# Mutating a minibinder against Golgi-associated plant pathogenesis-related protein 1-like

The target was Golgi-associated plant pathogenesis-related protein 1-like, from Percomorphaceae.

Target sequence: MAEAGFRQEFLETHNKLRELHNASPLKYNSELNAAAQKWAEYLVTKGDLDHSKTEDGENVFFMSSSKPIKATGKEAVDSWYSEIKDYDWNNPGFQSNTGHFTQVVWKSSTELGVGVGVTTDGNTLFVVGQYRPPGNVLGSFPENVDKKSSE

Starting binder: RREREAYAEGVAIFEAVAAENPELSDDELAVLAGERARRLRREGRVSRLVMRGFAWFLKQRFDGLTFRVDQ

In silico complex, binder last:
Amino acid sequence: MAEAGFRQEFLETHNKLRELHNASPLKYNSELNAAAQKWAEYLVTKGDLDHSKTEDGENVFFMSSSKPIKATGKEAVDSWYSEIKDYDWNNPGFQSNTGHFTQVVWKSSTELGVGVGVTTDGNTLFVVGQYRPPGNVLGSFPENVDKKSSE
Amino acid sequence: RREREAYAEGVAIFEAVAAENPELSDDELAVLAGERARRLRREGRVSRLVMRGFAWFLKQRFDGLTFRVDQ
């Protein structure tokens, strides 16, 4: 299970970014946390990224270092959100290189789960986020992905 | 076996659309293939298992894209 500080930071980072895009805050769901954690542990054994068989939304992340990683709940979310630079606001819709960003800010998603896996040497970290209802629904991007608010 | 065949039929929906529209981007093809899959399902031409295979293909091919089978 992800540690409490990590979990708090993961949720807070999502909700700060979601506020910028007029999306309501997420809250944790224990089923999603359990599923995300199980998948993160599997990714450690696989040694690479993959999507689980889930009908929920899912973002996956990994990072490697030459030294043991001190994981924070912010790093994966910032990496996912960074895809905003490639999103075509003049033609809102599915883009294969912005799907992590759009899931983070997906308006109709209301619940979140997080899982964290670390290799035995501590040098590789896997993070799995799961979202319910799922985001990145084909055909539903314009109403679920808002521009940053100028508020 | 049945799952493998259903998955292959799901992939074939995307491949047929791609073959018919060689000038479209992968992203445009995903949208158009989704529309075709829904039409085939409404017409009873593909099973629910085939639609789940198509949805799984899109999720893998397009890094987490969600295709809702029951719509």

All structures and binding outcomes here came from computational prediction, and none was measured.

## 1. Q60H and F62D

With Q60H and F62D, the binder was predicted to bind far worse than the starting design, which remained the reference. Q60, in the binder's third helix, had only grazed target D50 and H51, while F62, in the following loop, had rested against target F94. The mutant could not be placed confidently. Trading an aromatic ring for a charge beside F94 was the likelier problem, although the histidine may have contributed.

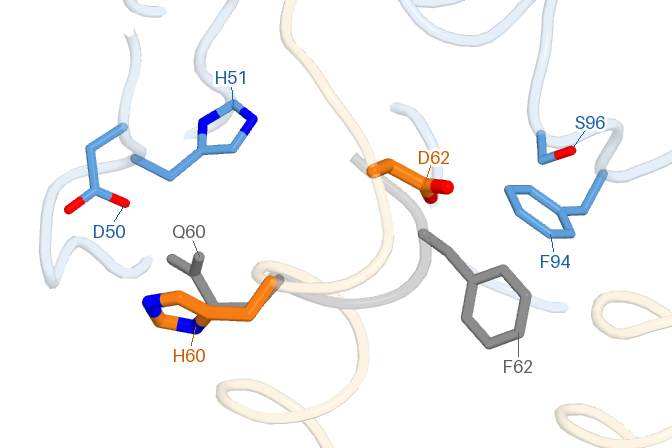
F62D and Q60H overlaid on the reference pose near target D50, H51, F94 and S96, with old side chains gray, new ones orange and target residues blue. Each close-up shows one of several predicted models, with close polar atoms joined by dashes; the description keeps to bonds found in a majority of the models.

## 2. F62I

F62I alone was predicted to bind far worse and was dropped. Isoleucine kept the position hydrophobic, yet no reliable complex emerged. This suggested that target F94 needed more than a greasy neighbour, perhaps the reach and flat face of phenylalanine.

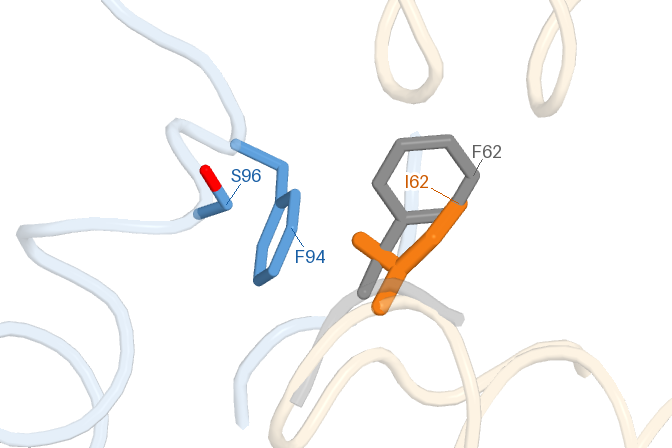
F62I beside target F94 and S96.

## 3. L24A and T66F

Predicted binding was far worse for L24A with T66F, so neither was kept. Binder loop residue L24 had no consistent target contact. T66, in contrast, had lain against target P134 and V137, hydrogen-bonded to the G135 backbone, and paired its own backbone with those of N136 and L138. Phenylalanine lacks the hydroxyl and may have been too bulky for such close pairing, but the mutant's pose was too uncertain to tell.

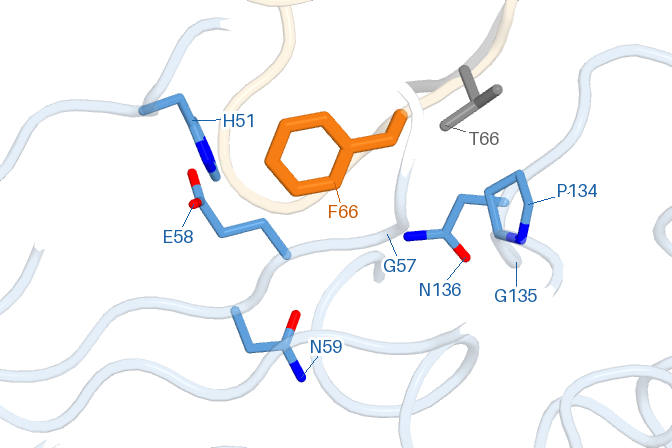
T66F overlaid on the reference pose near target P134, G135 and N136.

## 4. A30H and K59E

The A30H and K59E mutant was also predicted to bind far worse, and the reference stood. A30, in the binder's second helix, had touched target F94, and K59, in the third, had skimmed target H51, S52, T54 and D56. No dependable pose was found. Histidine could have crowded F94, or glutamate could have been repelled by D56.

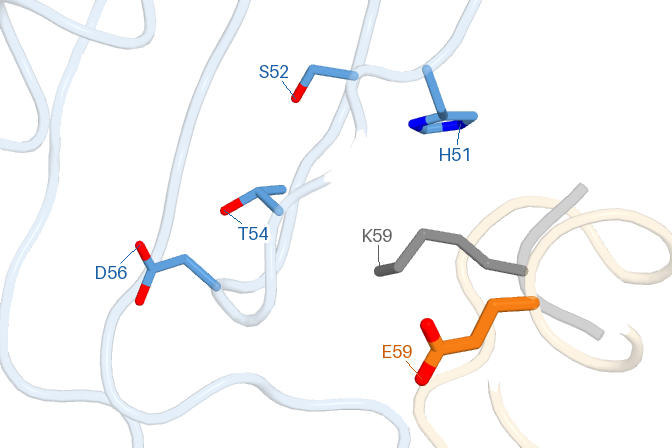
K59E near target H51, S52, T54 and D56.

## 5. D63H and G64S

Combining D63H with G64S gave a mutant predicted to bind worse, which was set aside. In the binder's loop, D63 had hydrogen-bonded to target H51 and H100, and G64 had lightly touched target H51 and N136. Replacing the carboxylate may have cost those bonds without supplying anything in return. With no trustworthy pose, the serine's role stayed unclear.

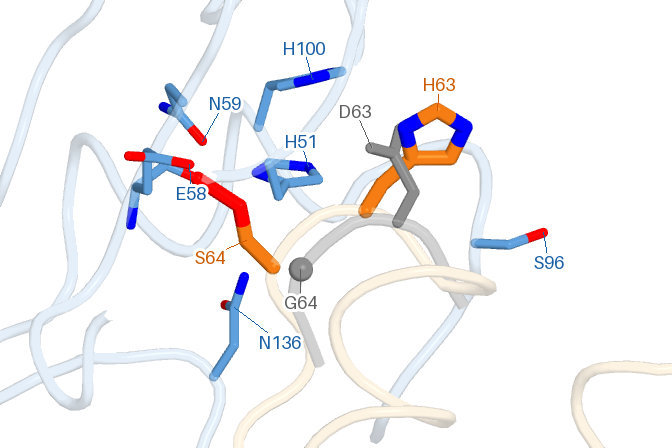
G64S and D63H near target H51, H100 and N136.

## 6. L65Y and R68K

L65Y plus R68K was predicted to bind far worse and went no further. Binder L65 had nestled among target F94, L138 and F141, with R68 lying against target V137 further along the loop. The mutant's placement was uncertain. Arginine to lysine preserves charge, so suspicion fell mainly on tyrosine, whose rigid ring and hydroxyl may have fitted that hydrophobic cluster poorly.

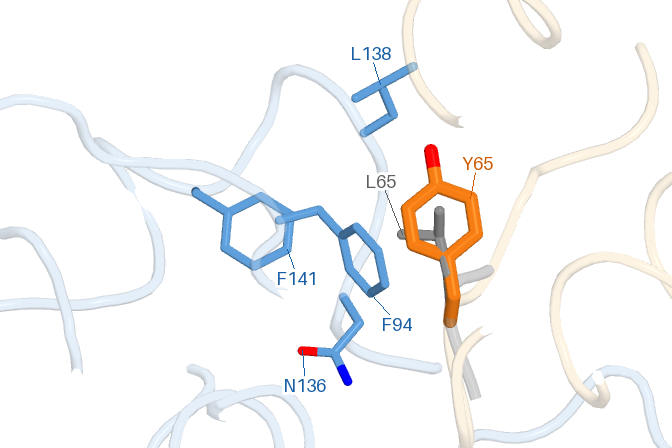
L65Y among target F94, N136, L138 and F141.

## 7. F62P and D63L

For F62P with D63L, the prediction was again far worse binding, leaving the reference unchanged. The mutations removed both the ring that met target F94 and the carboxylate that bonded to target H51 and H100, and no convincing pose remained. Since F62I had been damaging by itself, losing the ring could have been enough, so little could be concluded about leucine at 63.

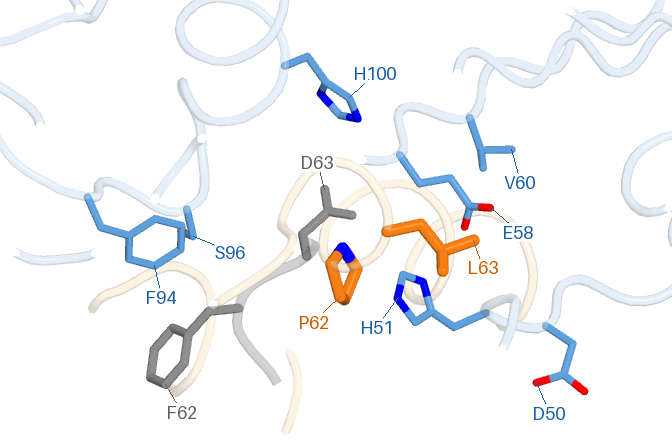
D63L and F62P near target H51, F94 and H100.

## 8. W56F and F67K

A mutant carrying W56F and F67K was predicted to bind far worse and was discarded. W56, in the binder's third helix, had leaned on target S52 and K53, while loop residue F67 had only brushed target L138. The complex became uncertain. A smaller ring at 56 or a charge beside L138 might have been responsible, as might disturbed packing within the binder.

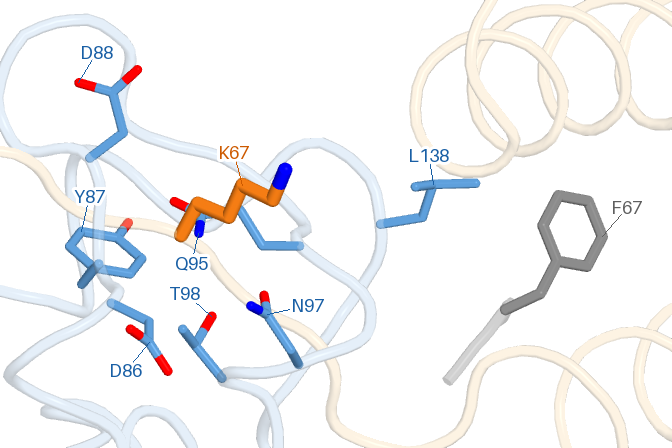
F67K overlaid on the reference pose, with target Q95, N97, T98 and L138 among the residues drawn.

## 9. V31N and D63N

V31N and D63N together were predicted to bind worse, and neither was retained. V31, in the binder's second helix, had made marginal contact with target L138. Asparagine put a polar group there, and at 63 it removed the charge from the partner of target H51 and H100. Either could have mattered, and there was no reliable pose to distinguish them.

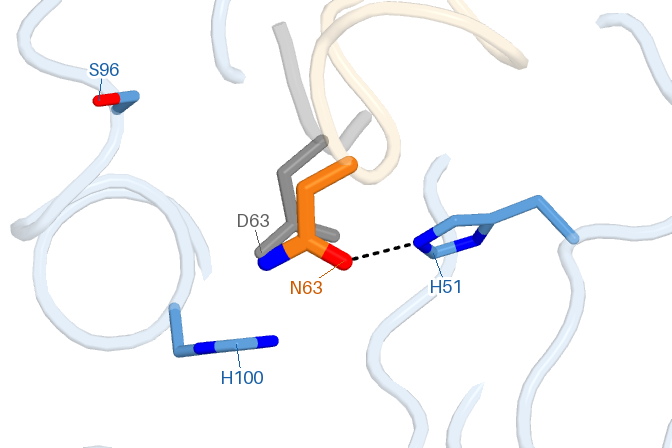
D63N near target H51, S96 and H100.

## 10. A16R and G64L

The mutant with A16R and G64L was predicted to bind better and became the reference. Position 16, in the binder's first helix, had no steady target contact before or after. L64, however, packed against target G99 and H100, and its backbone hydrogen-bonded to target N136. Leucine plausibly filled space that glycine had left empty, though its effect was not separated from that of A16R.

The surrounding interface shifted too. Binder V31 settled onto target L138, R38 bonded to the L138 backbone, and D63 now packed against target H51. Binder A30 lost contact with target F94, and W56 left target S52 and K53.

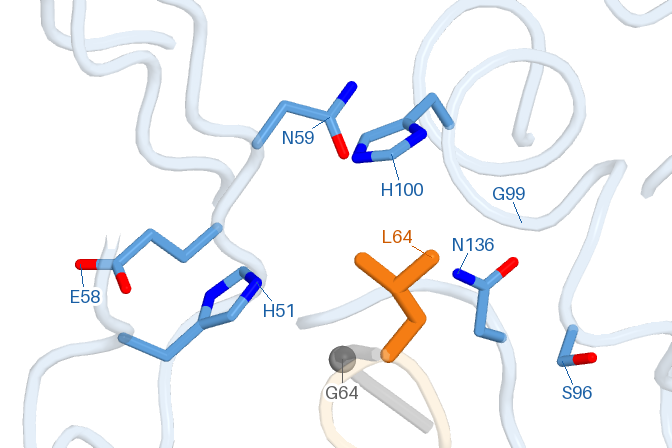
G64L near target H51, G99, H100 and N136.

## 11. L64H and F67K

Adding L64H and F67K produced far worse predicted binding, so both were rejected. In the reference, L64 covered target G99 and H100, and F67 now packed against target L138. Both mutations replaced hydrophobic side chains with more polar ones, and the mutant had no confident placement. F67K had now appeared in two poor mutants, but never alone.

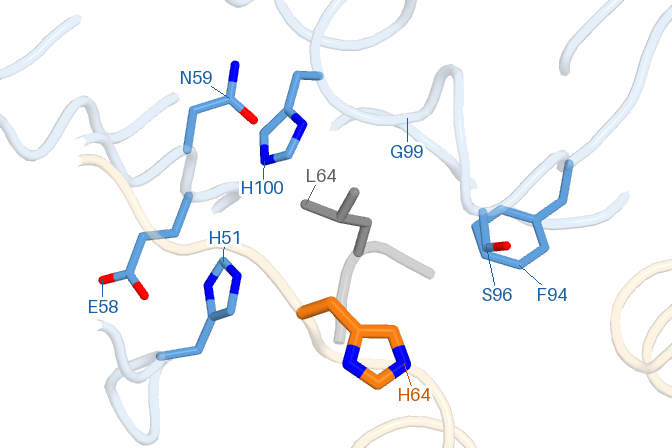
L64H overlaid on the reference pose near target H51, G99 and H100.

## 12. K59E and D63N

K59E paired with D63N was predicted to bind far worse, and the reference held. Binder K59 had only just reached target T54, and D63 had sat against target H51. Those modest contacts did not readily explain why the pose became uncertain. Reversing the charge at 59 may have had effects beyond direct contact.

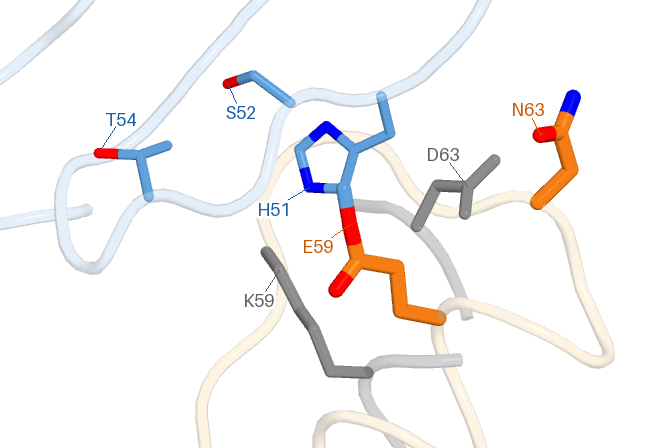
K59E and D63N near target H51, S52 and T54.

## 13. E9R and R68D

Better binding was predicted for E9R with R68D, and both were carried into the new reference. Position 9, in the binder's first helix, made no lasting target contact with either residue. At 68, the shorter aspartate kept only a glancing contact with target V137, where arginine had packed. The contacts therefore did not account for the gain, which might have reflected charge distribution.

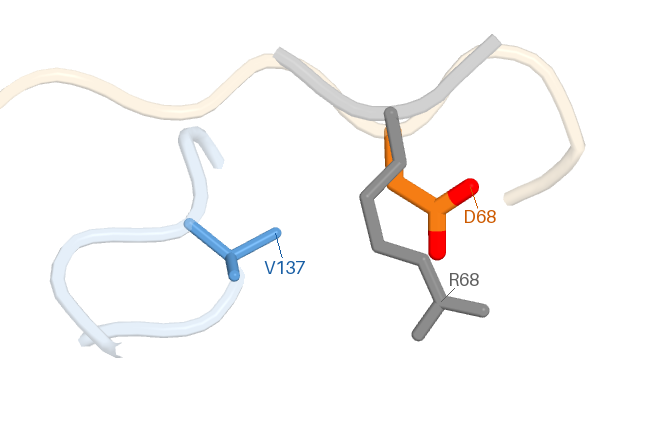
R68D beside target V137.

## 14. D63P

The single mutation D63P was predicted to bind far better and gave the next reference. Proline packed against target H51, as aspartate had, and binder T66 regained contact with target P134. Proline restricts backbone rotation, so it may have held the loop in a shape suited to binding, which histidine, leucine and asparagine would not do in the same way. Aspartate's early hydrogen bonds to the target histidines were evidently dispensable once L64 was present.

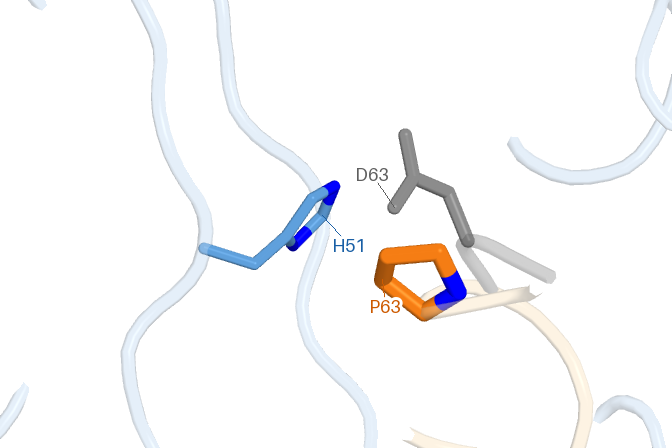
D63P beside target H51.

## 15. P63D and L64G

P63D and L64G, which restored the starting residues, were predicted to bind far worse, so P63 and L64 stayed. D63 and the G64 backbone each hydrogen-bonded to target H51, but leucine's packing on target G99 and H100 disappeared.

Elsewhere, binder A30 touched target F94, Q60 bonded to the H51 backbone, and L65 reached target F141. Meanwhile, binder V31, R38 and F67 all lost their contacts with target L138. The extra hydrogen bonds apparently could not make up for the lost packing and loop rigidity.

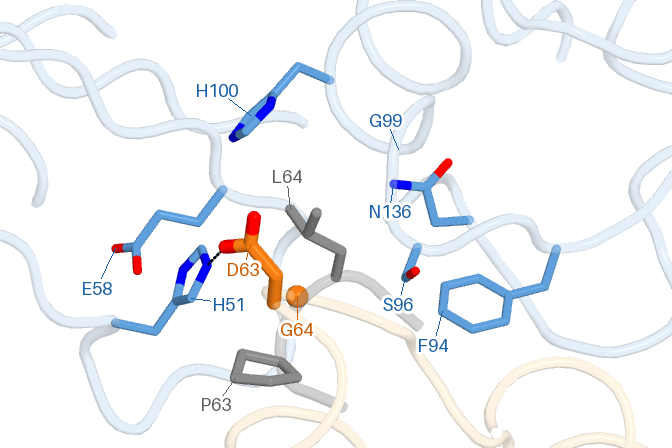
L64G and P63D near target H51, G99, H100 and N136.

## 16. D27N and G34D

With D27N and G34D, both in the binder's second helix, predicted binding was far worse, and neither was adopted. D27 had packed against target F94, Q95 and S96, hydrogen-bonding to both the backbone and side chain of S96. G34 had barely met target L138. The mutant lacked a credible pose, perhaps because asparagine was a weaker hydrogen-bond acceptor or because aspartate added bulk and charge beside L138.

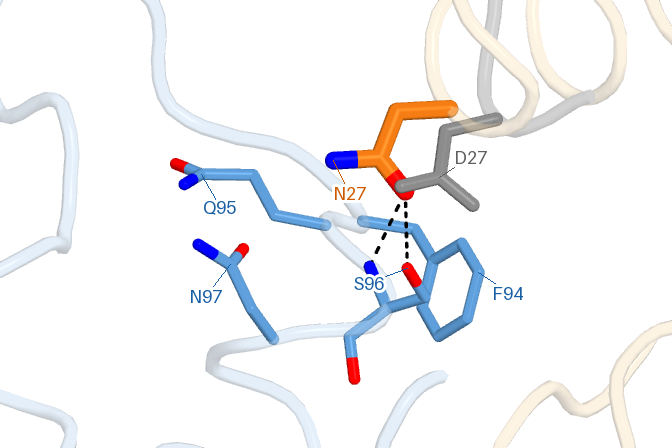
D27N near target F94, Q95, S96 and N97.

## The final design and what the target wants

The best design was the mutant from section 14, carrying E9R, A16R, D63P, G64L and R68D. It was predicted to bind far better than the start, with a confidently modelled interface.

Final binder: RREREAYARGVAIFERVAAENPELSDDELAVLAGERARRLRREGRVSRLVMRGFAWFLKQRFPLLTFDVDQ

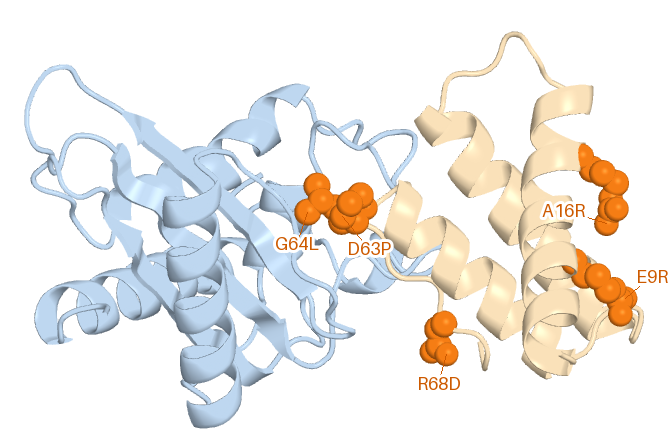
The final complex, with the target pale blue, the binder pale orange and side chains that differ from the start shown as orange spheres.

The predictions favored an interface built around binder loop residues 62 to 67. They preferred an aromatic ring at 62 against target F94, proline at 63 against H51, and leucine at 64 over G99 and H100. Hydrophobic L65 and F67, helped by V31, gathered around target L138, while the small, hydroxyl-bearing T66 bonded along target G135 to L138. Binder D27 anchored to target S96, and R38, Q60 and Q71 added hydrogen bonds to target L138, K53 and S140, respectively.

The predictions argued most directly against replacing F62, even with isoleucine. They also discouraged larger rings at 65 and 66, glutamate at 59, loss of the carboxylate at 27, and polar or charged side chains facing target L138, although these lessons all came from paired mutations.